Mutating a nanobody against a HigA family antitoxin

The surface this nanobody covers is a patch of helices and adjoining loops, part hydrophobic and part charged, on a HigA family addiction module antidote protein from Pseudomonadota. All structures and binding outcomes here are computed predictions, and none comes from an experiment.

Target sequence: MGRMYNPPHPGETIGEDILPALGLSVTKAAEQLGVTRVALARVIHGKAAISATMARRLEAWLNGPEDGPSAESWLRGQLAYDLRQAEQAPWPRVQPARAARGGASDTRPRAGLQGTTASSGKPSRRERSGRGSKLS

Starting nanobody: EVQLVESGGGLVQAGGSLGLSCSASGLTFRGATMGWYRQAPGKQREFVARIFTVFLIDYADTVKGRFTISRDNAKNTVYLQMNSLKPEDTAVYYCSSRRLGGERYWGQGTLVTVSS

Co-folded model of the target and the binder:
């Protein structure tokens, strides 16, 4: 997957494959999905990412009963696209992580500078462990 | 009218590889979800892999990283490449097809036997 030249935005398959197979307009599909026509059109044209919420809607829309793509597969497609797009740019400048030295072992400072900076950001983790949709 | 014909099954030693194919006729292949299921003796049929497009692929946890599903819409064919085969992969493998909103169809199956 990461070796494709220019992987398409996964939302394009909605307009190119899914809507024609179902005989639906964007408007009708948006109604069935419970989203605005504009929101769906942006995904179809690659102007908006497929969010986790949209992926769950797409799974429910197409996978009942258990026959279409999972929400996970939509998100994997979006991940592959996003990463490939980012790889078109030079690596950002980033210092490798270094563990803090033990502050107490450095010990004899009088200054109360221990609270000098908080690192930003906890790592985010998605706890979606690859359990796809139930199948029959 | 719809026909799904599997091929490529056979006997293989553990650790080996085997490629299955499934030819479809009598349906509009583009826009159909194609899949592979398997049934071991005395067990229920279980999901193996499913493909709608090159990006919309799902695998059973027991085969992730070892099996790869792919499709060729020009040949109306879906493939299952099976690597690092284990004796527990022994089963009859069935091709499946379903258009969105339509009926599911099954092939006759092809036997894969993995000896230890």
């Amino acid at each position: 997957m990461g070796r494709m030249y220019n992987p398409p935005h996964p939302g394009e398959t909605i307009g190119e494959d899914i809507l024609p197979a179902l005989g639906l307009s964007v408007t009708k599909a948006a109604e069935q999905l419970g989203v605005t026509r504009v929101a769906l059109a942006r995904v179809i044209h690659g102007k908006a990412a497929i969010s986790a919420t949209m992926a769950r809607r797409l799974e429910a829309w197409l996978n009942g009963p258990e026959d279409g793509p999972s929400a996970e597969s939509w998100l994997r497609g979006q991940l592959a696209y996003d990463l490939r797009q980012a790889e078109q740019a030079p690596w950002p400048r980033v210092q490798p992580a270094r563990a803090a030295r033990g502050g107490a072992s450095d010990t004899r400072p009088r200054a109360g500078l221990q609270g000098t900076t908080a690192s930003s950001g906890k790592p985010s983790r998605r706890e979606r462990s690859g359990r796809g949709s139930k199948l029959s | 009218e719809v026909q799904l014909v599997e091929s490529g099954g056979g006997l293989v030693q553990a650790g080996g590889s085997l490629g299955l194919s499934c030819s479809a006729s009598g349906l509009t292949f583009r826009g159909a979800t194609m899949g592979w299921y398997r049934q071991a003796p005395g067990k229920q049929r279980e999901f193996v892999a499913r493909i709608f497009t090159v990006f919309l692929i799902d695998y059973a946890d027991t085969v992730k990283g070892r099996f790869t599903i792919s499709r060729d819409n020009a040949k109306n064919t879906v493939y299952l490449q099976m690597n690092s085969l284990k004796p527990e992969d022994t089963a009859v493998y069935y091709c499946s097809s379903r258009r969105l909103g339509g009926e599911r169809y099954w092939g006759q199956g092809t036997l894969v036997t993995v000896s230890s």

Numbering runs sequentially along each chain, with no antibody scheme. Mutations are always in the binder, and each round is compared with the reference, meaning the best design so far.

Round 1 tries Leu56Val in CDR2, where the leucine rests against the target's Pro69, Ser73 and Trp74. Computed against the reference, the mutation is strongly negative for binding. No reliable pose emerges, so there are no new contacts to read. Valine is shorter and branches nearer the backbone, which may spoil the fit.

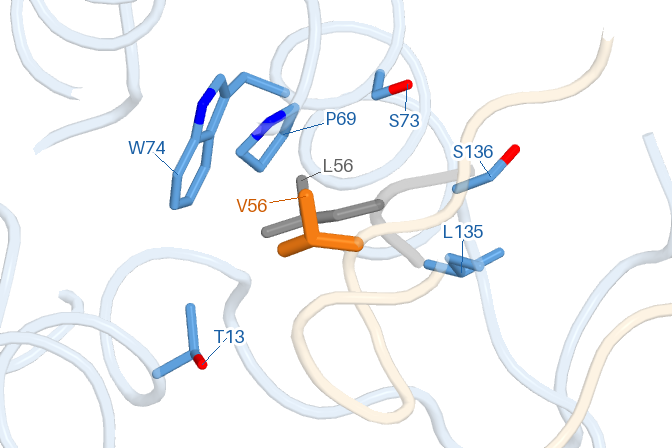
Leu56Val near the target's Pro69, Ser73 and Trp74, with the old side chain gray, the new one orange and target residues blue. Each close-up shows one of several predicted models, with close polar atoms joined by dashes; the description keeps to bonds found in a majority of the models.

Round 2 tries Leu56Gln, replacing the same leucine on the target's Pro69, Ser73 and Trp74. If the binder is given glutamine, it will likely bind much worse, by this prediction. Gln56 reaches all three residues, but the binder's Arg50 and Asp58 lose hydrogen bonds to the target backbone. A polar amide is probably a poor partner for proline and tryptophan rings.

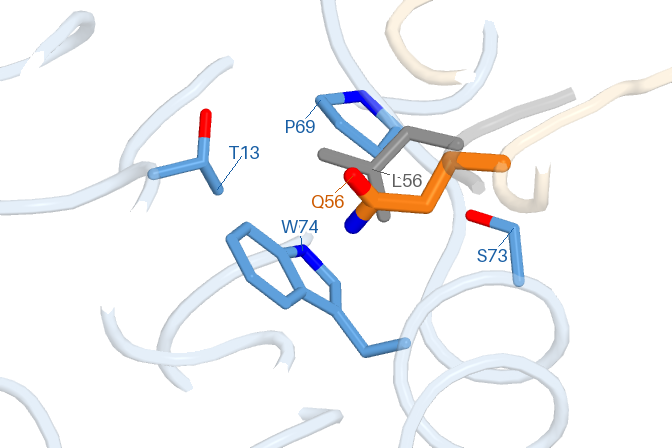
Leu56Gln beside the target's Pro69, Ser73 and Trp74.

Round 3 combines Arg98Lys and Leu100Tyr in CDR3. The arginine forms a salt bridge with the target's Asp67, and the leucine lies on the target's Ile18, Leu22 and Leu62. This variant seems, in the model, to bind more strongly, and it becomes the reference. Lys98 keeps the salt bridge, while Tyr100 keeps the hydrophobic contacts and adds a hydrogen bond to the target's Gly68 backbone. Tyrosine plausibly suits a greasy patch with a polar edge, but neither mutation is tested alone, so the credit cannot be divided.

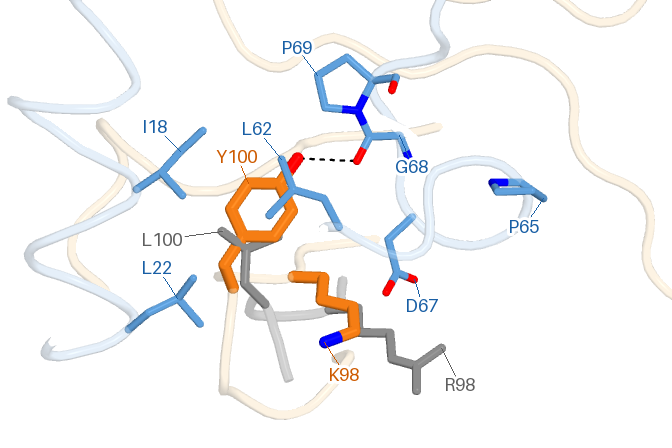
Arg98Lys and Leu100Tyr with the target's Ile18, Leu22, Leu62, Asp67 and Gly68.

Round 4 brings Leu56Val to the new reference, whose leucine touches the target's Pro69 and Trp74. Should the binder carry valine, its predicted affinity will fall sharply. Val56 meets both residues and Ser73, while the binder's Arg50 loses its hold on the target's Gly64, Asp67 and Gly68. Perhaps the shorter side chain reaches its partners only at a cost to neighboring contacts.

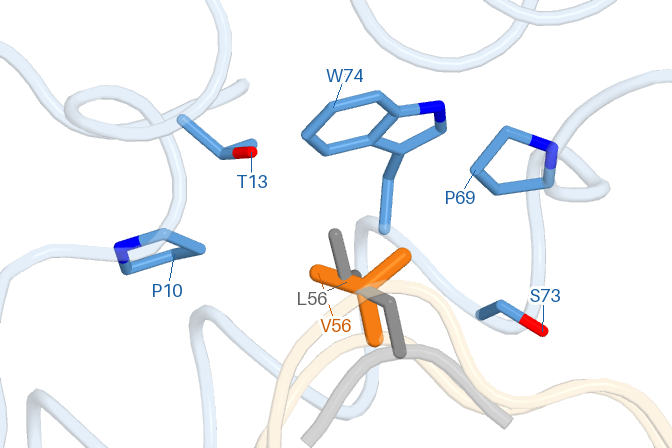
Leu56Val among the target's Pro69, Ser73 and Trp74.

Round 5 tries Leu56Phe, again replacing the leucine on the target's Pro69 and Trp74. As a result, computed affinity drops steeply. The ring also reaches the target's Thr13 and Ser73, but the binder moves, and its Arg30 loses a salt bridge to the target's Glu16. With smaller, polar and larger replacements all faring badly, the site appears to need leucine's shape as well as its hydrophobicity.

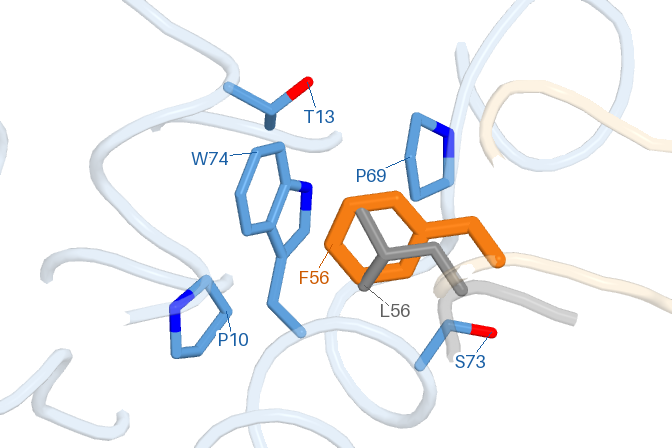
Leu56Phe with the target's Thr13, Pro69, Ser73 and Trp74.

Round 6 tries Ile57Phe in CDR2, where the isoleucine only grazes the target's Ser73. The predicted binding outlook is positive, and this variant takes over as the reference. Phe57 lies against the target's Arg76, with a backbone hydrogen bond to it as well. Aromatic rings pair well with arginine's flat, charged head, which may be the benefit here.

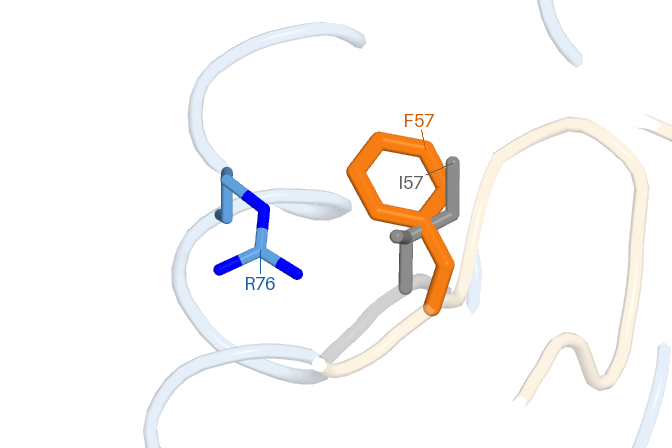
Ile57Phe next to the target's Arg76.

Round 7 tries Thr53Ser, at a CDR2 threonine that leans on the target's Thr13. Computed against the reference, this is negative for binding. Ser53 hardly reaches Thr13, and a new salt bridge from the binder's Asp58 to the target's Arg76 does not compensate. Threonine's methyl group probably supplies packing that serine cannot.

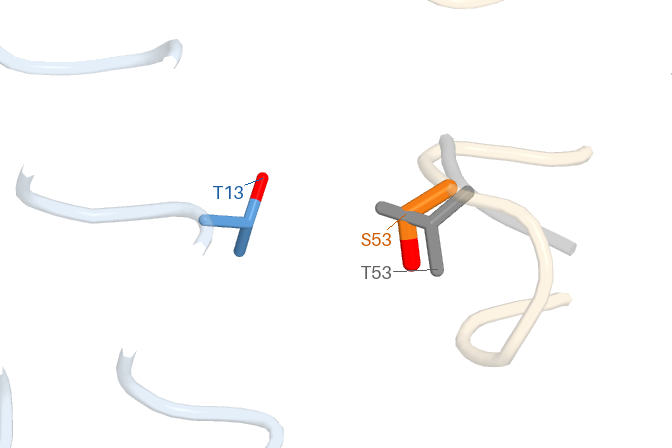
Thr53Ser opposite the target's Thr13.

Round 8 pairs Phe52Leu with Thr53Ser. In this CDR2 stretch, the phenylalanine covers the target's Gly68 and Pro69, and the threonine meets the target's Thr13. Given both mutations, the binder is expected to bind worse. Leu52 keeps Pro69 and trades Gly68 for Thr13, while Ser53 again makes little contact. The serine is unfavorable by itself, so the leucine's own effect is unclear.

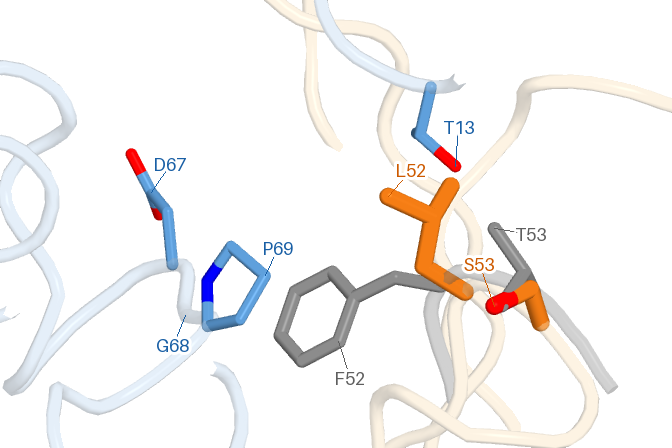
Phe52Leu and Thr53Ser with the target's Thr13, Gly68 and Pro69.

Round 9 pairs Phe52Leu with Leu56Val, changing the ring on the target's Gly68 and Pro69 and the leucine now resting on the target's Trp74. The variant seems, by prediction, to bind far less strongly than the reference. Both new side chains touch Pro69 and Trp74, the binder settles differently, and its Phe55 leaves the target's Met4 and Pro8. Given the earlier rounds, valine could account for the loss.

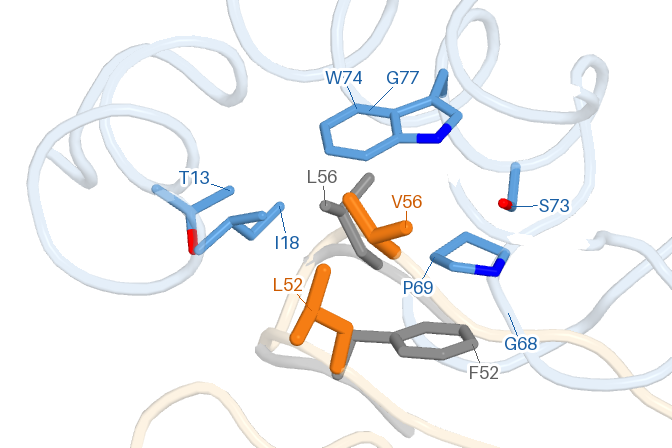
Phe52Leu and Leu56Val near the target's Gly68, Pro69 and Trp74.

Round 10 tries Leu56Val alone, replacing that leucine on the target's Trp74. Should the binder carry it, modelled affinity will fall a long way. Val56 touches Pro69 and Ser73 instead of Trp74, the pose changes, and the binder's Phe57 no longer lies on the target's Arg76. Valine thus needs no help from Phe52Leu to cause a large predicted loss, probably because leucine helps seat the whole loop.

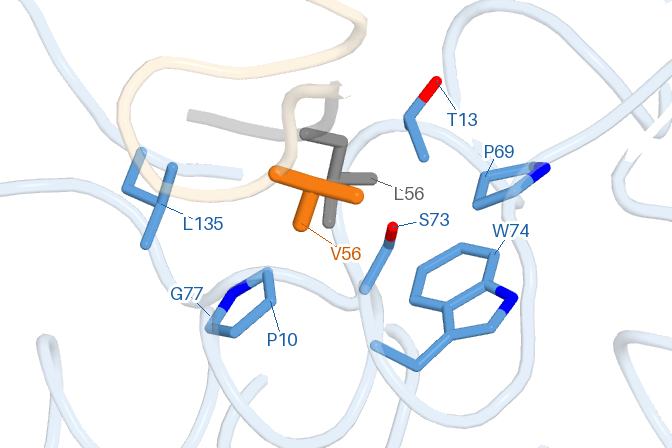
Leu56Val alongside the target's Pro69, Ser73 and Trp74.

Round 11 tries Lys98Val, at the CDR3 lysine that lies against the target's Asp67. As a result, predicted affinity decreases greatly. Val98 scarcely contacts Asp67. A short, uncharged side chain presumably has neither the reach nor the charge for this acidic loop, whereas lysine and arginine have both.

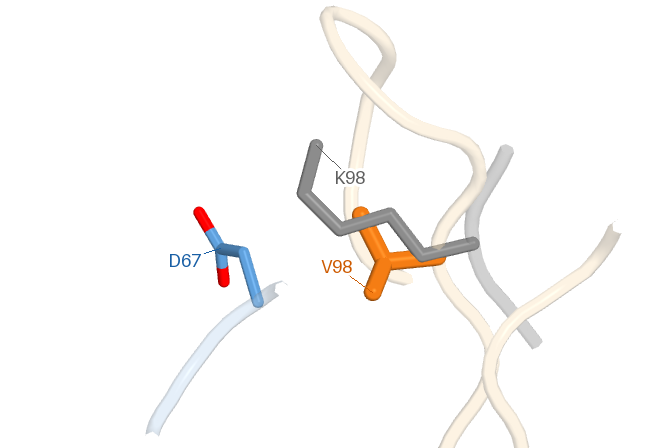
Lys98Val facing the target's Asp67.

Round 12 tries Phe55Gly in CDR2, where the ring covers the target's Met4, Pro7 and Pro8. The computed binding outlook is negative. Gly55 loses those contacts and only brushes the target's Gly77. Aromatic rings stack well on prolines, so lost packing is the likely cause, and glycine may also loosen the loop.

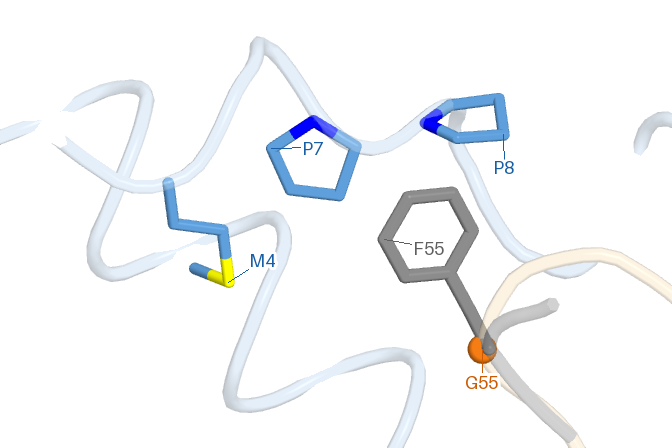
Phe55Gly near the target's Met4, Pro7 and Pro8.

Round 13 tries Arg30Lys in CDR1, where the arginine forms salt bridges with the target's Glu16 and Asp17. Computed against the reference, this is positive for binding, and the mutation is carried forward. Lys30 keeps both salt bridges, while the binder's Tyr100 loses touch with the target's Leu62. The contacts do not explain the gain.

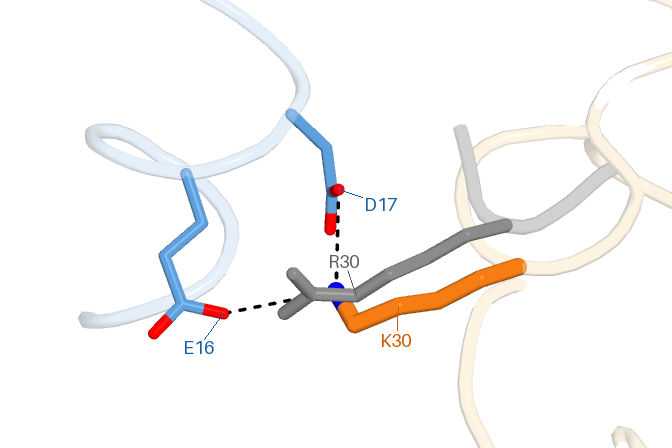
Arg30Lys with the target's Glu16 and Asp17.

Round 14 tries Phe57Leu. The phenylalanine lies on the target's Arg76, and its backbone hydrogen-bonds to both Ser73 and Arg76. If the binder is given leucine here, it is predicted to bind much worse. Leu57 keeps only the Ser73 bond, the binder shifts, and its Lys98 loses a salt bridge that the reference makes with the target's Glu66. Since neither isoleucine nor leucine engages Arg76, the ring seems to matter more than hydrophobicity alone.

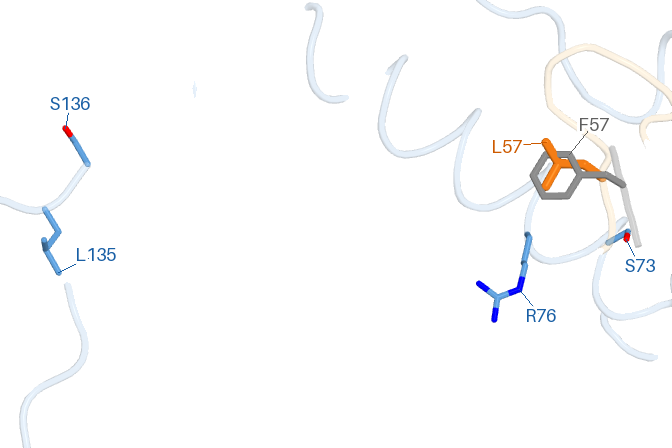
Phe57Leu by the target's Ser73 and Arg76.

Round 15 combines Phe57Leu with Asp58Glu in CDR2. The phenylalanine engages the target's Ser73 and Arg76, and the aspartate hydrogen-bonds to the side chain and backbone of the target's Ser70. The variant seems, in the model, to bind far less strongly than the reference. Glu58 keeps the Ser70 bonds and adds one to Ser73, but Leu57 again lets go of Arg76 and the pose moves. Phe57Leu alone produces a large predicted loss, so all we learn about glutamate is that it fails to rescue it.

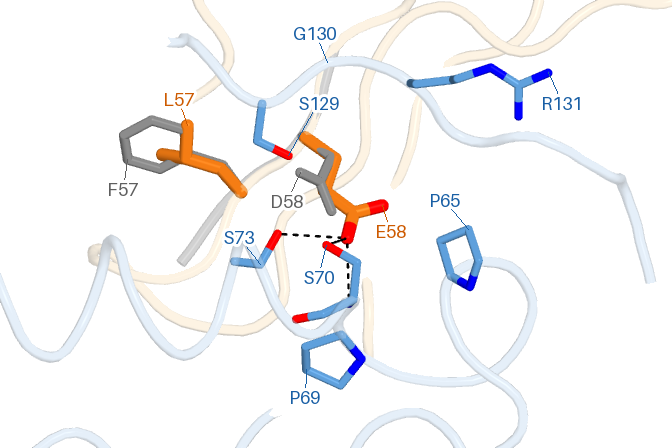
Phe57Leu and Asp58Glu near the target's Ser70 and Ser73, with the old binder laid onto the new pose.

The best design overall is the round 13 variant, carrying Arg30Lys, Ile57Phe, Arg98Lys and Leu100Tyr. It is predicted to bind far better than the starting nanobody, and its interface is modelled with confidence.

Final nanobody: EVQLVESGGGLVQAGGSLGLSCSASGLTFKGATMGWYRQAPGKQREFVARIFTVFLFDYADTVKGRFTISRDNAKNTVYLQMNSLKPEDTAVYYCSSKRYGGERYWGQGTLVTVSS

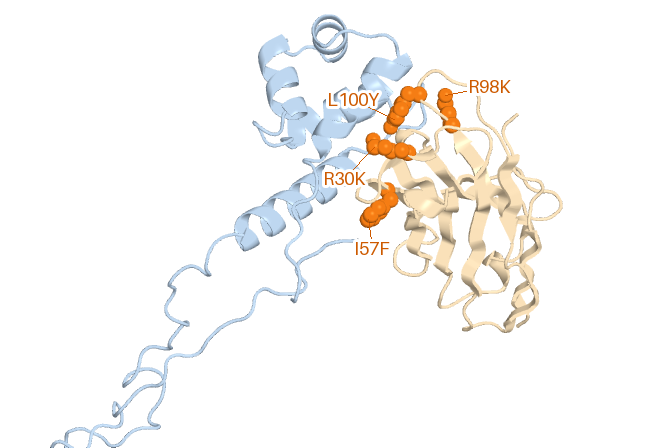
The whole final complex, with the target pale blue, the binder pale orange and side chains that differ from the start as orange spheres.

The predictions favor a closely fitted CDR2: leucine at binder position 56 against the target's Trp74, phenylalanine at 57 against Arg76, phenylalanine at 55 over Pro7 and Pro8, and threonine at 53 against Thr13. The binder's Phe52, on the target's Gly68 and Pro69, and its Asp58, bonded to Ser70, also belong to this interface, though neither is mutated alone.

Around that core, they favor positive charge facing the target's acids, with lysine at binder position 30 for Glu16 and Asp17 and a long basic side chain at 98 for the Glu66 and Asp67 loop. Tyrosine at 100, over the target's Ile18 and Leu22, is supported only in combination with Lys98. The binder's unmutated Arg104 and framework Lys64 add salt bridges to the target's Asp67 and Glu72, respectively.

The largest predicted penalties come from valine, glutamine or phenylalanine at binder position 56, leucine at 57 and valine at 98, so avoid those first. Serine at 53 and glycine at 55 cost less but are also disfavored.